The target was a DUF995 domain-containing protein from Alphaproteobacteria, possibly a single domain of it, and the binder was a nanobody. All structures and binding outcomes described here were predicted by computer, and none was measured. Numbering runs sequentially along each chain rather than by an antibody scheme.

Target sequence: MRKTLLTAIAAMAIATTFALADADVMASRYGNTTVSTDAKGAQTKVYYNADHTFTWKSGDTGGKGTWKVENGKICLTYEGTLPAGFTNPFCAPVVERKVGDNWSVGEGDNKRTVTVVKGIQ

Starting design: QVQLQESGGGLVQAGGSLRLSCAASGTGLSINLAGWYRQAPGKERELVAGISDVGRTNYADSVKGRFTISRDNAKNTVYLQMNSLKPEDTAVYYCAVKEWDPDVPPEFIEYWGQGTQVTVSS

Predicted starting complex, target first:
């Protein structure tokens, strides 16, 4: 049985500034590895690419798909067969991260710790 | 800590109706997917109905047209309206909610209720 995680966030602010550097919220992930670690120490690695593809690995399994960001949410479309009851796309709020950031998703036995590490790992 | 409490089960005659509720509580809870599952004695647990955070629904073929899943995000509650009940609908009904995070694909964080008995007499 698979278990994973959550975190809540506070959202905000309306800005009408002239932002020539509209940051790509995903940019720190390109060429790097997002690593999540569950309570038993098992790791899942996700690789987000600037061409809006992604791949992931967990142990001997893995997969891929495409992603897009709209209105503060990232949406993933997985390739391949999905478990019964689940349909693409899968969307959630997305948070800008930096290499070396650490955060948690979920609580208790479902908690995952997540970081972005430099390079493809 | 996330907790799910199912209610609304019971004994009902064939042709009757029941409405199940699943109230989810927990700090920072963000429910992406929710579903109702059932398990009859001697059988495997099966998905009955699912609903996404944007309201997309899906149903097992055996319940289409009779059951309706809905959710009230303000109350963090998921409902299953069960109409035209049949003896073969007799089972323990479980609520499950799933959280999805883009940095932890493909896994979902699953939370399960304790179950509520539905018994449909002929």
């Amino acid at each position: 049985m698979r278990k994973t995680l959550l975190t809540a966030i506070a959202a905000m602010a309306i800005a009408t500034t002239f932002a020539l550097a509209d940051a790509d919220v995903m940019a720190s992930r390109y060429g790097n590895t997002t690593v999540s670690t569950d309570a038993k120490g098992a790791q899942t690695k996700v690789y987000y690419n600037a061409d809006h593809t992604f791949t992931w690995k967990s142990g001997d399994t893995g997969g891929k798909g495409t992603w897009k960001v709209e209105n503060g949410k990232i949406c993933l479309t997985y390739e391949g067969t999905l478990p019964a009851g689940f349909t693409n796309p899968f969307c959630a709020p997305v948070v800008e991260r930096k290499v070396g950031d650490n955060w948690s998703v979920g609580e208790g036995d479902n908690k995952r710790t997540v970081t972005v590490v430099k390079g493809i790992q | 800590q996330v907790q799910l409490q199912e209610s609304g089960g019971g004994l009902v005659q064939a042709g009757g109706s029941l409405r199940l509720s699943c109230a989810a509580s927990g700090t920072g809870l963000s429910i992406n997917l929710a579903g109702w599952y059932r398990q009859a004695p001697g059988k495997e647990r099966e998905l009955v109905a699912g609903i996404s955070d944007v309201g997309r629904t899906n149903y097992a073929d055996s319940v289409k047209g009779r059951f309706t899943i809905s959710r009230d995000n303000a109350k963090n509650t998921v409902y299953l309206q069960m109409n035209s009940l049949k003896p073969e609908d007799t089972a323990v009904y479980y609520c499950a909610v799933k959280e999805w995070d883009p940095d932890v694909p493909p896994e979902f964080i699953e939370y399960w209720g304790q179950g509520t008995q539905v018994t449909v007499s002929s």

The starting design lay against the target's strands and adjoining loops, chiefly through CDR3. Binder W100 rested on target L76, F90, C91 and A92, while binder P102, P105 and P106 met a hydrophobic surface including target I74, V46, Y78 and W56. Binder D103 and E107 formed salt bridges with target R29 and R112, respectively. Each design was compared with the parent sequence, the best obtained up to that point.

## Design 1

The binder was altered by L33I+D103T. L33, in CDR1, had touched target F86, and D103 had paired with target R29 beside T34 and W103. The predicted grip loosened, and no reliable pose emerged. Threonine cannot form a salt bridge, a plausible cause, although L33I may have contributed.

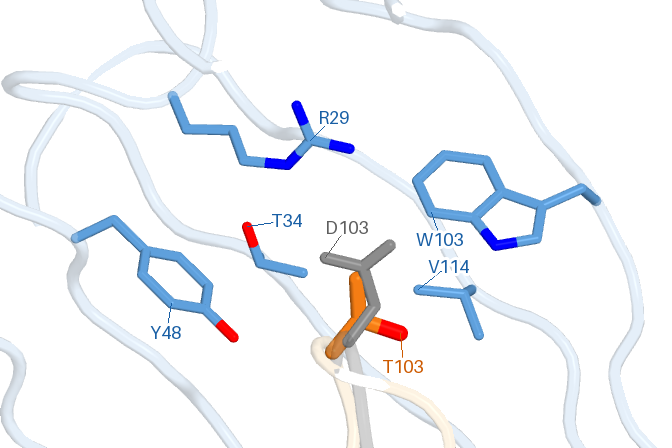
D103T near target R29, T34 and W103, with the old side chain gray, the new one orange and target residues blue. The close-ups each come from a single predicted structure, whose polar contacts are dashed; the description keeps to bonds found in a majority of the models.

## Design 2

N58L+E107L replaced a CDR2 residue grazing target G85 and the glutamate paired with target R112. The binder appeared to match the parent sequence in predicted binding. L58 remained peripheral and L107 lay against target R112, suggesting that nonpolar contact could stand in for this salt bridge.

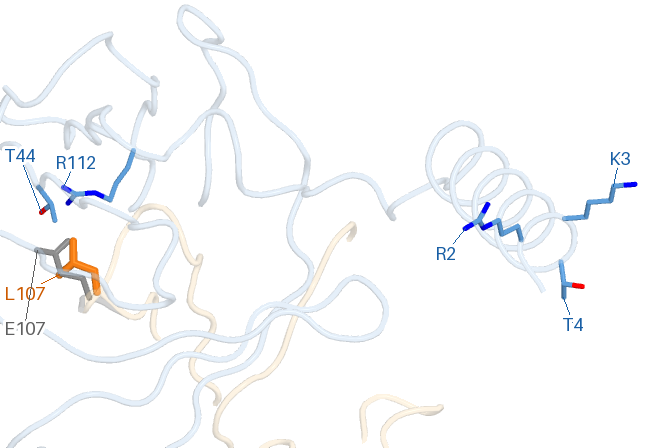
E107L with target T44 and R112.

## Design 3

T27S+R56S changed CDR1 and CDR2 residues that had only brushed target E107 and target T87 and N88, respectively. The modelled complex seemed just as tightly bound. S27 made no lasting contact and S56 settled against target T87, so neither original side chain appeared important.

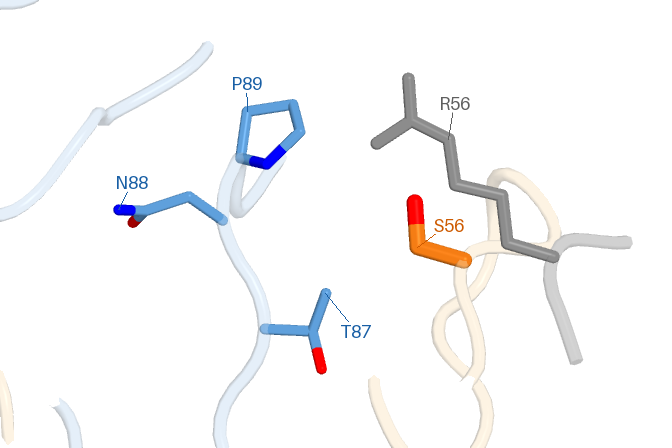
R56S with target T87, N88 and P89.

## Design 4

L33F+P102D replaced the leucine on target F86 and the proline that lay against target I74 and hydrogen-bonded through its backbone to Y48. The predicted consequence was a loss of binding, with no dependable pose. Aspartate may have been costly in proline's hydrophobic site, but its effect was not isolated.

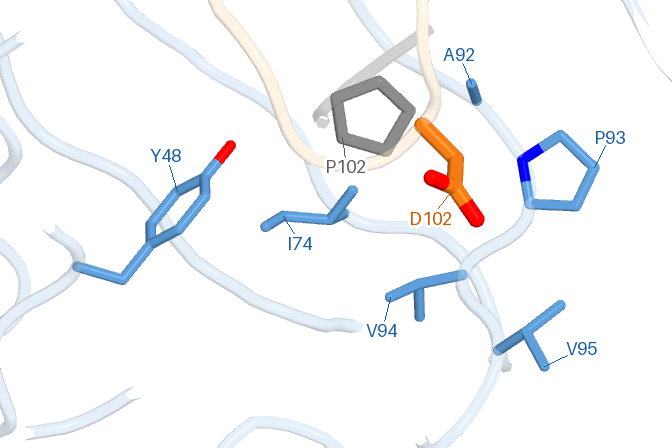
P102D, overlaid on the earlier pose, with target Y48, I74 and A92.

## Design 5

S30P+E99L changed CDR1 and CDR3 residues that lacked persistent target contacts. Swapped into the parent sequence, the pair left predicted binding about the same. P30 skimmed target C91, A92 and P93, and L99 stayed clear. The backbone hydrogen bond from binder Q1 to target E107 disappeared, apparently at little cost.

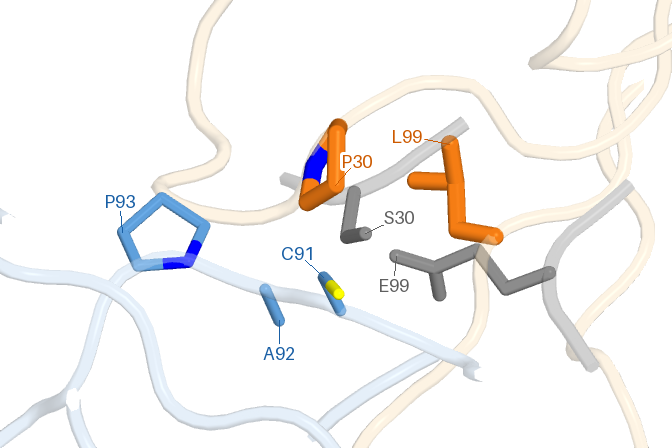
S30P+E99L, with the old binder overlaid on the new pose, near target C91, A92 and P93.

## Design 6

K98Y+E99A replaced a CDR3 lysine resting on target F86 and its unengaged neighbor. This variant was predicted to bind much like the parent sequence. Y98 kept the contact, A99 made none, and binder L33 reached target F90. Position 98 seemed to need no positive charge.

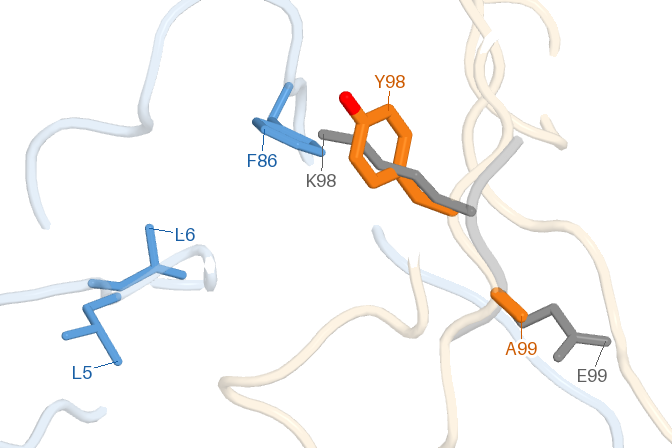
K98Y+E99A with target L5, L6 and F86.

## Design 7

The binder was altered by D103E+I109D, at the partner of target R29 and a CDR3 residue lying against target N110. Its computed hold weakened, and it could not be placed with confidence. Glutamate kept the charge, so its extra length, the new charge at 109, or both may have interfered.

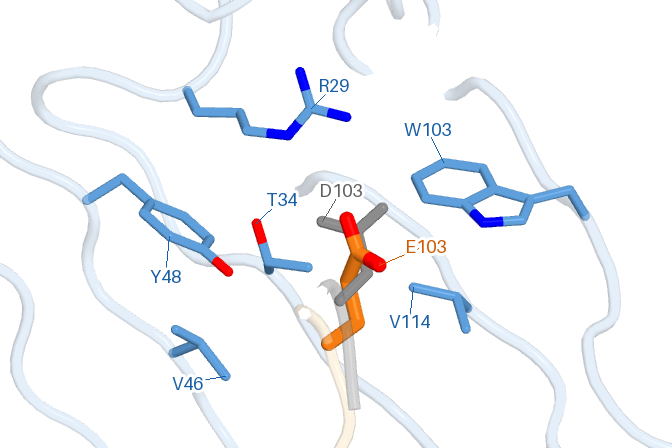
D103E with target R29, T34 and W103.

## Design 8

S30P+P102R+V104Y+Y111F changed the unengaged S30, the proline at target Y48 and I74, a valine against target S36 and R112, and a tyrosine near target G106. The binder was predicted to underperform the parent sequence by a wide margin, and no credible pose was found. S30P had been tolerated earlier, so crowding at 102 and 104 was a likelier cause.

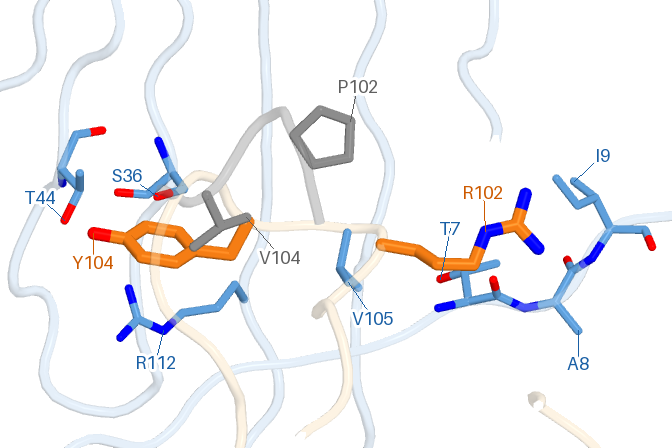
V104Y+P102R, overlaid on the earlier pose, with target S36, V105 and R112.

## Design 9

R56V+W100F replaced the arginine near target T87 and N88 and the tryptophan that covered target L76, F90, C91 and A92 while hydrogen-bonding to Y78. The modelled complex seemed more tightly bound, and this became the parent sequence. F100 kept the hydrophobic contacts without the hydrogen bond, V56 made no stable contact, and binder S30 reached target A92. The smaller ring may have fitted better, although R56V could share the credit.

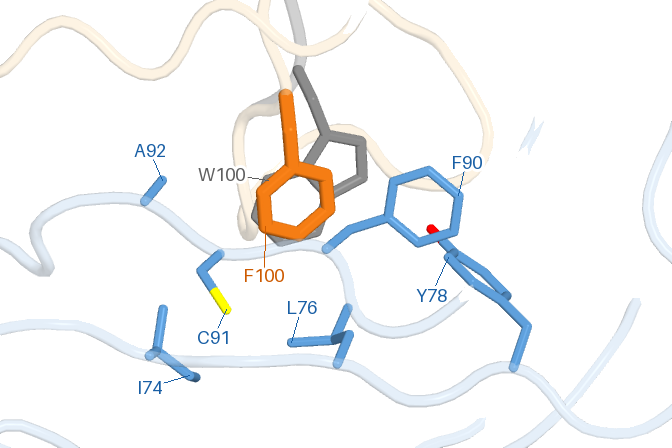
W100F with target L76, Y78, F90, C91 and A92.

## Design 10

D101S+F108G+E110R+Y111E altered CDR3. D101 and E110 had grazed target V105 and N110, F108 had rested on target F86 and F90, and Y111 had hydrogen-bonded to the target G106 backbone. The predicted result was a loss of binding. The pose shifted, G108 scarcely reached target F86, and E111 disengaged. A new hydrogen bond from R110 to target N110 apparently could not offset the missing aromatic rings.

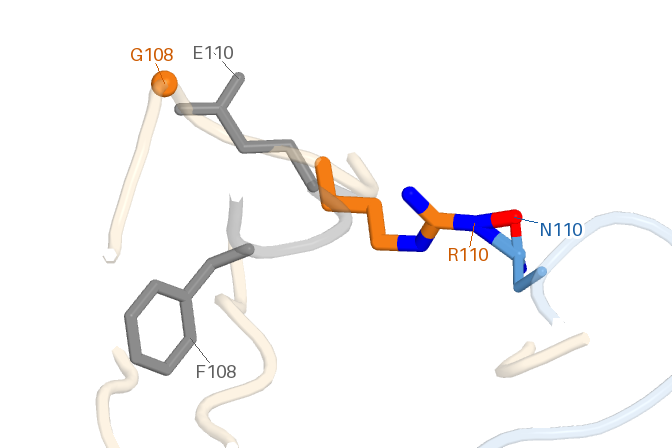
F108G+E110R, with the old binder overlaid on the new pose, near target N110.

## Design 11

P102G+P106S removed the prolines at target Y48 and I74 and at target W56. In the parent sequence, the change impaired predicted binding. The pose moved, and G102 kept its backbone hydrogen bond but lost target I74, while S106 still touched W56. Greater loop flexibility may have outweighed a new salt bridge between binder D53 and target K73.

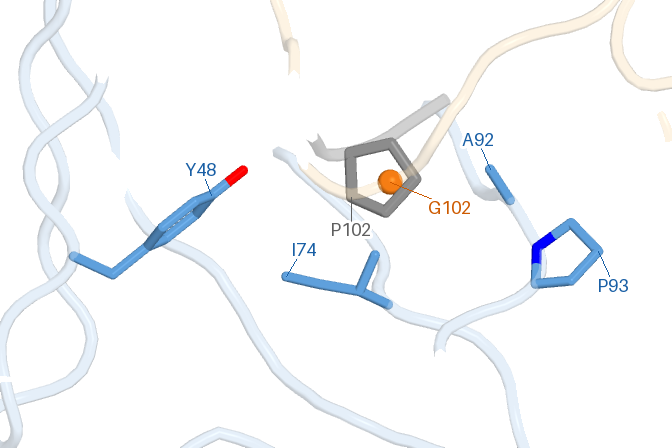
P102G with target Y48, I74 and A92.

## Design 12

G28L+D101G+P106I+E107W changed residues skirting target P93 and V105, the proline on target W56, and the partner of target R112. The variant was predicted to be a much weaker binder than the parent sequence. Without a trustworthy pose the cause remained uncertain, although adjacent bulky residues could have distorted CDR3.

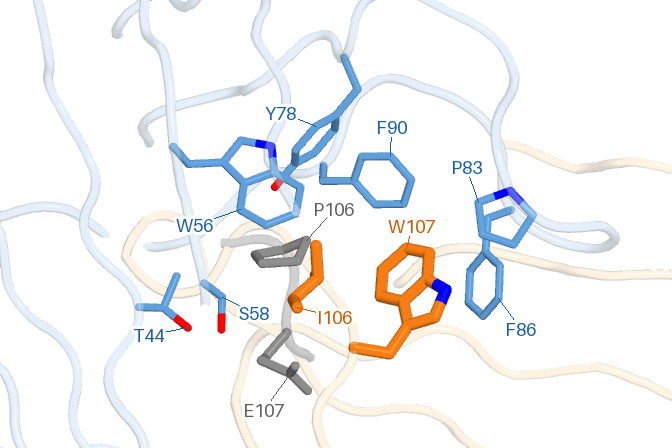
P106I+E107W with target T44, W56, Y78 and F86.

## Design 13

The binder was altered by F100P+P106Q, at residues resting on target L76, F90, C91 and A92 and on target W56. Its predicted grip slackened. Of that first patch P100 retained only F90, whereas Q106 kept W56 and hydrogen-bonded to target T44. Reduced hydrophobic coverage and altered backbone geometry were plausible causes.

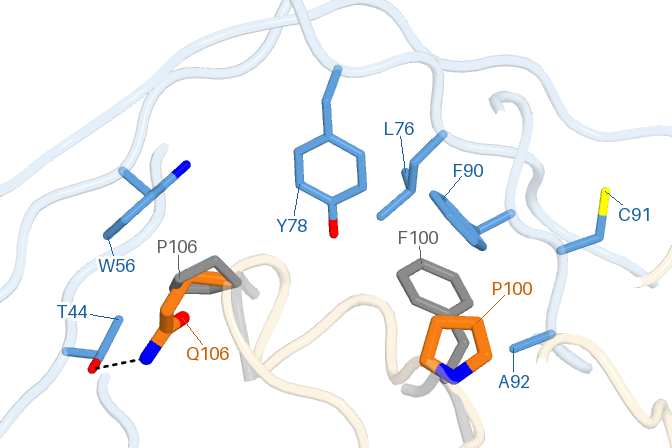
F100P+P106Q with target T44, W56, L76 and F90.

## Design 14

L33Y+V104I replaced the leucine on target F86 and the valine against target S36 and R112. The binder was predicted to outbind the parent sequence and took its place. Y33 extended to target G85 and I104 to target V105, each keeping its earlier contacts. Either modest enlargement may have filled spare room.

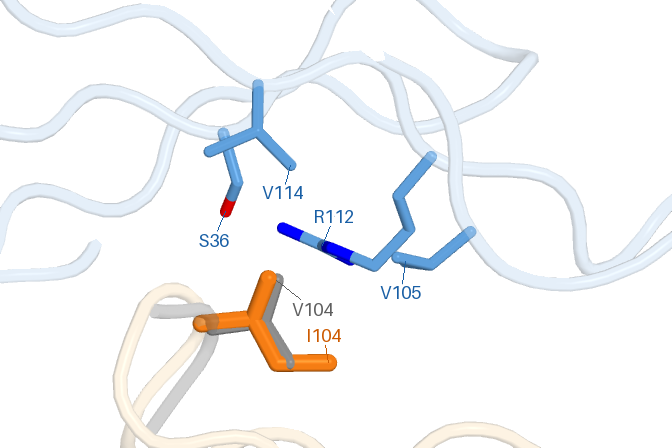
V104I with target S36, V105 and R112.

## Design 15

P105A+E107F replaced the proline on target V46 and Y78 and the glutamate, which by then merely lay against target R112. The computed complex seemed about as tightly bound. A105 made only light contacts, while F107 spread across target T44, S58 and R112. Both positions may have been permissive, or the effects may have cancelled.

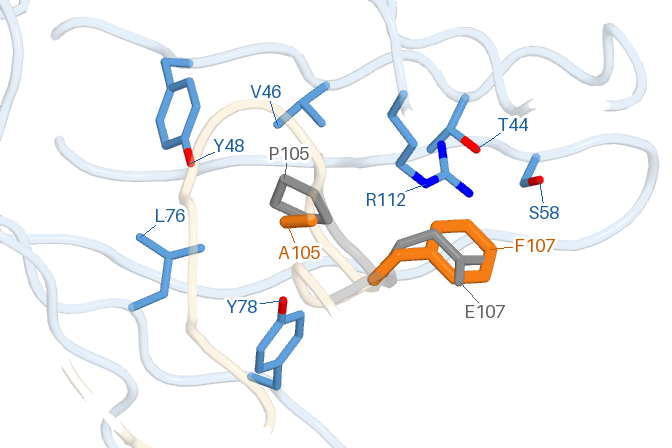
P105A+E107F with target T44, V46, Y78 and R112.

## Design 16

N32Q+D53N+F100V+P105A changed a CDR1 residue skimming target F90 and C91, a CDR2 residue near target T87, the ring covering target L76, F90, C91 and A92, and the proline on target V46 and Y78. The predicted consequence was a gain in binding, and this became the parent sequence. Q32 hydrogen-bonded to the target T87 backbone and lay against F90. V100 gave up only L76, N53 and A105 touched lightly, and binder V54 reached target T87. Smaller CDR3 residues may have let CDR1 and CDR2 settle closer, but no substitution was isolated.

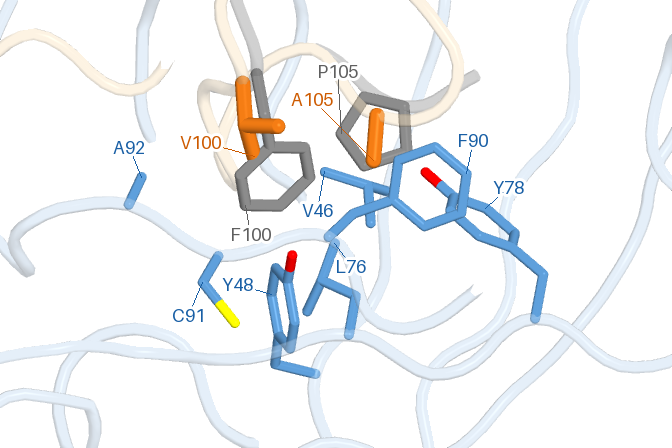
F100V+P105A with target V46, Y78, F90, C91 and A92.

## Design 17

Y33I+P106L replaced the residues resting on target G85 and F86 and on target W56 and Y78. Introduced into the parent sequence, the pair sharply impaired predicted binding. Both kept their contacts and L106 added target L82, P83 and F86, but binder Q32 and V54 lost their hold on target T87. The contacts alone did not explain so large a drop; proline may have been needed to shape the loop.

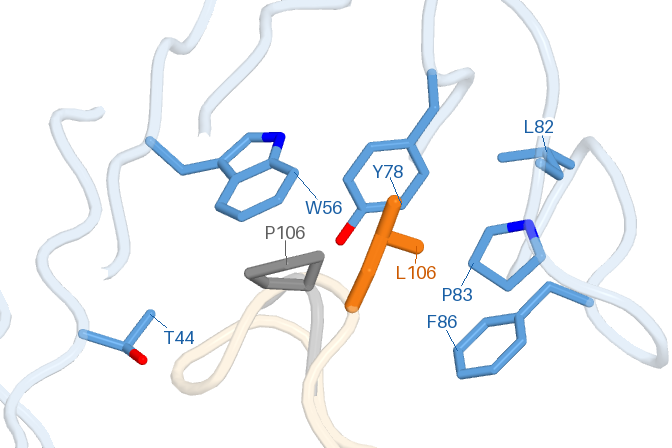
P106L with target W56, Y78, L82, P83 and F86.

## Design 18

D103T+I109G removed the partner of target R29 and an isoleucine then resting on target V105. This variant was predicted to bind far more weakly than the parent sequence and had no reliable pose. Loss of the salt bridge was again a likely contributor, possibly compounded by the missing side chain at 109.

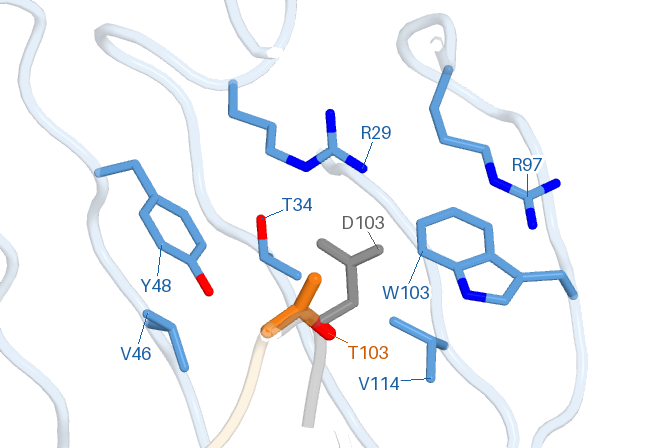
D103T with target R29, T34 and W103.

## Final design and target preferences

Design 16 was the best overall, carrying N32Q+L33Y+D53N+R56V+W100V+V104I+P105A relative to the start. Its predicted binding was far stronger than the starting design's, although the modelled interface was only moderately certain.

Final sequence: QVQLQESGGGLVQAGGSLRLSCAASGTGLSIQYAGWYRQAPGKERELVAGISNVGVTNYADSVKGRFTISRDNAKNTVYLQMNSLKPEDTAVYYCAVKEVDPDIAPEFIEYWGQGTQVTVSS

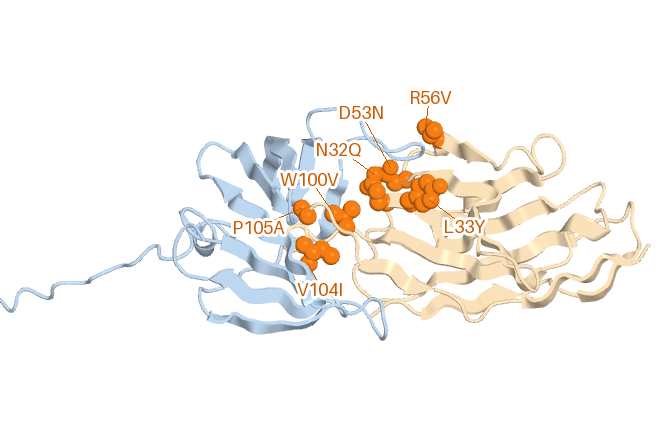
The final complex, with the target pale blue, the binder pale orange and side chains differing from the start as orange spheres.

The predictions favored a CDR3 that kept D103 opposite target R29, P102 at target Y48 and I74, and P106 on target W56 and Y78. Every design that replaced one of these fared worse, although always alongside other substitutions. Binder F108 on target F86 and F90, and I109 near target V105, also seemed worth keeping, on thinner evidence.

Elsewhere, the predictions favored a hydrophobic residue at 100 covering target F90, C91 and A92, where valine sufficed, and isoleucine at 104 against target S36, V105 and R112. In CDR1, the best design presented Q32 and Y33 to the target loop from G85 to T87. Binder positions 27, 30, 56, 58, 98, 99, 105 and 107 tolerated at least some change. The substitutions to avoid were those that put charge at 102 or 109, proline at 100 or glycine at 108 or 109, or that traded P106 for a larger side chain, even one that touched more of the target.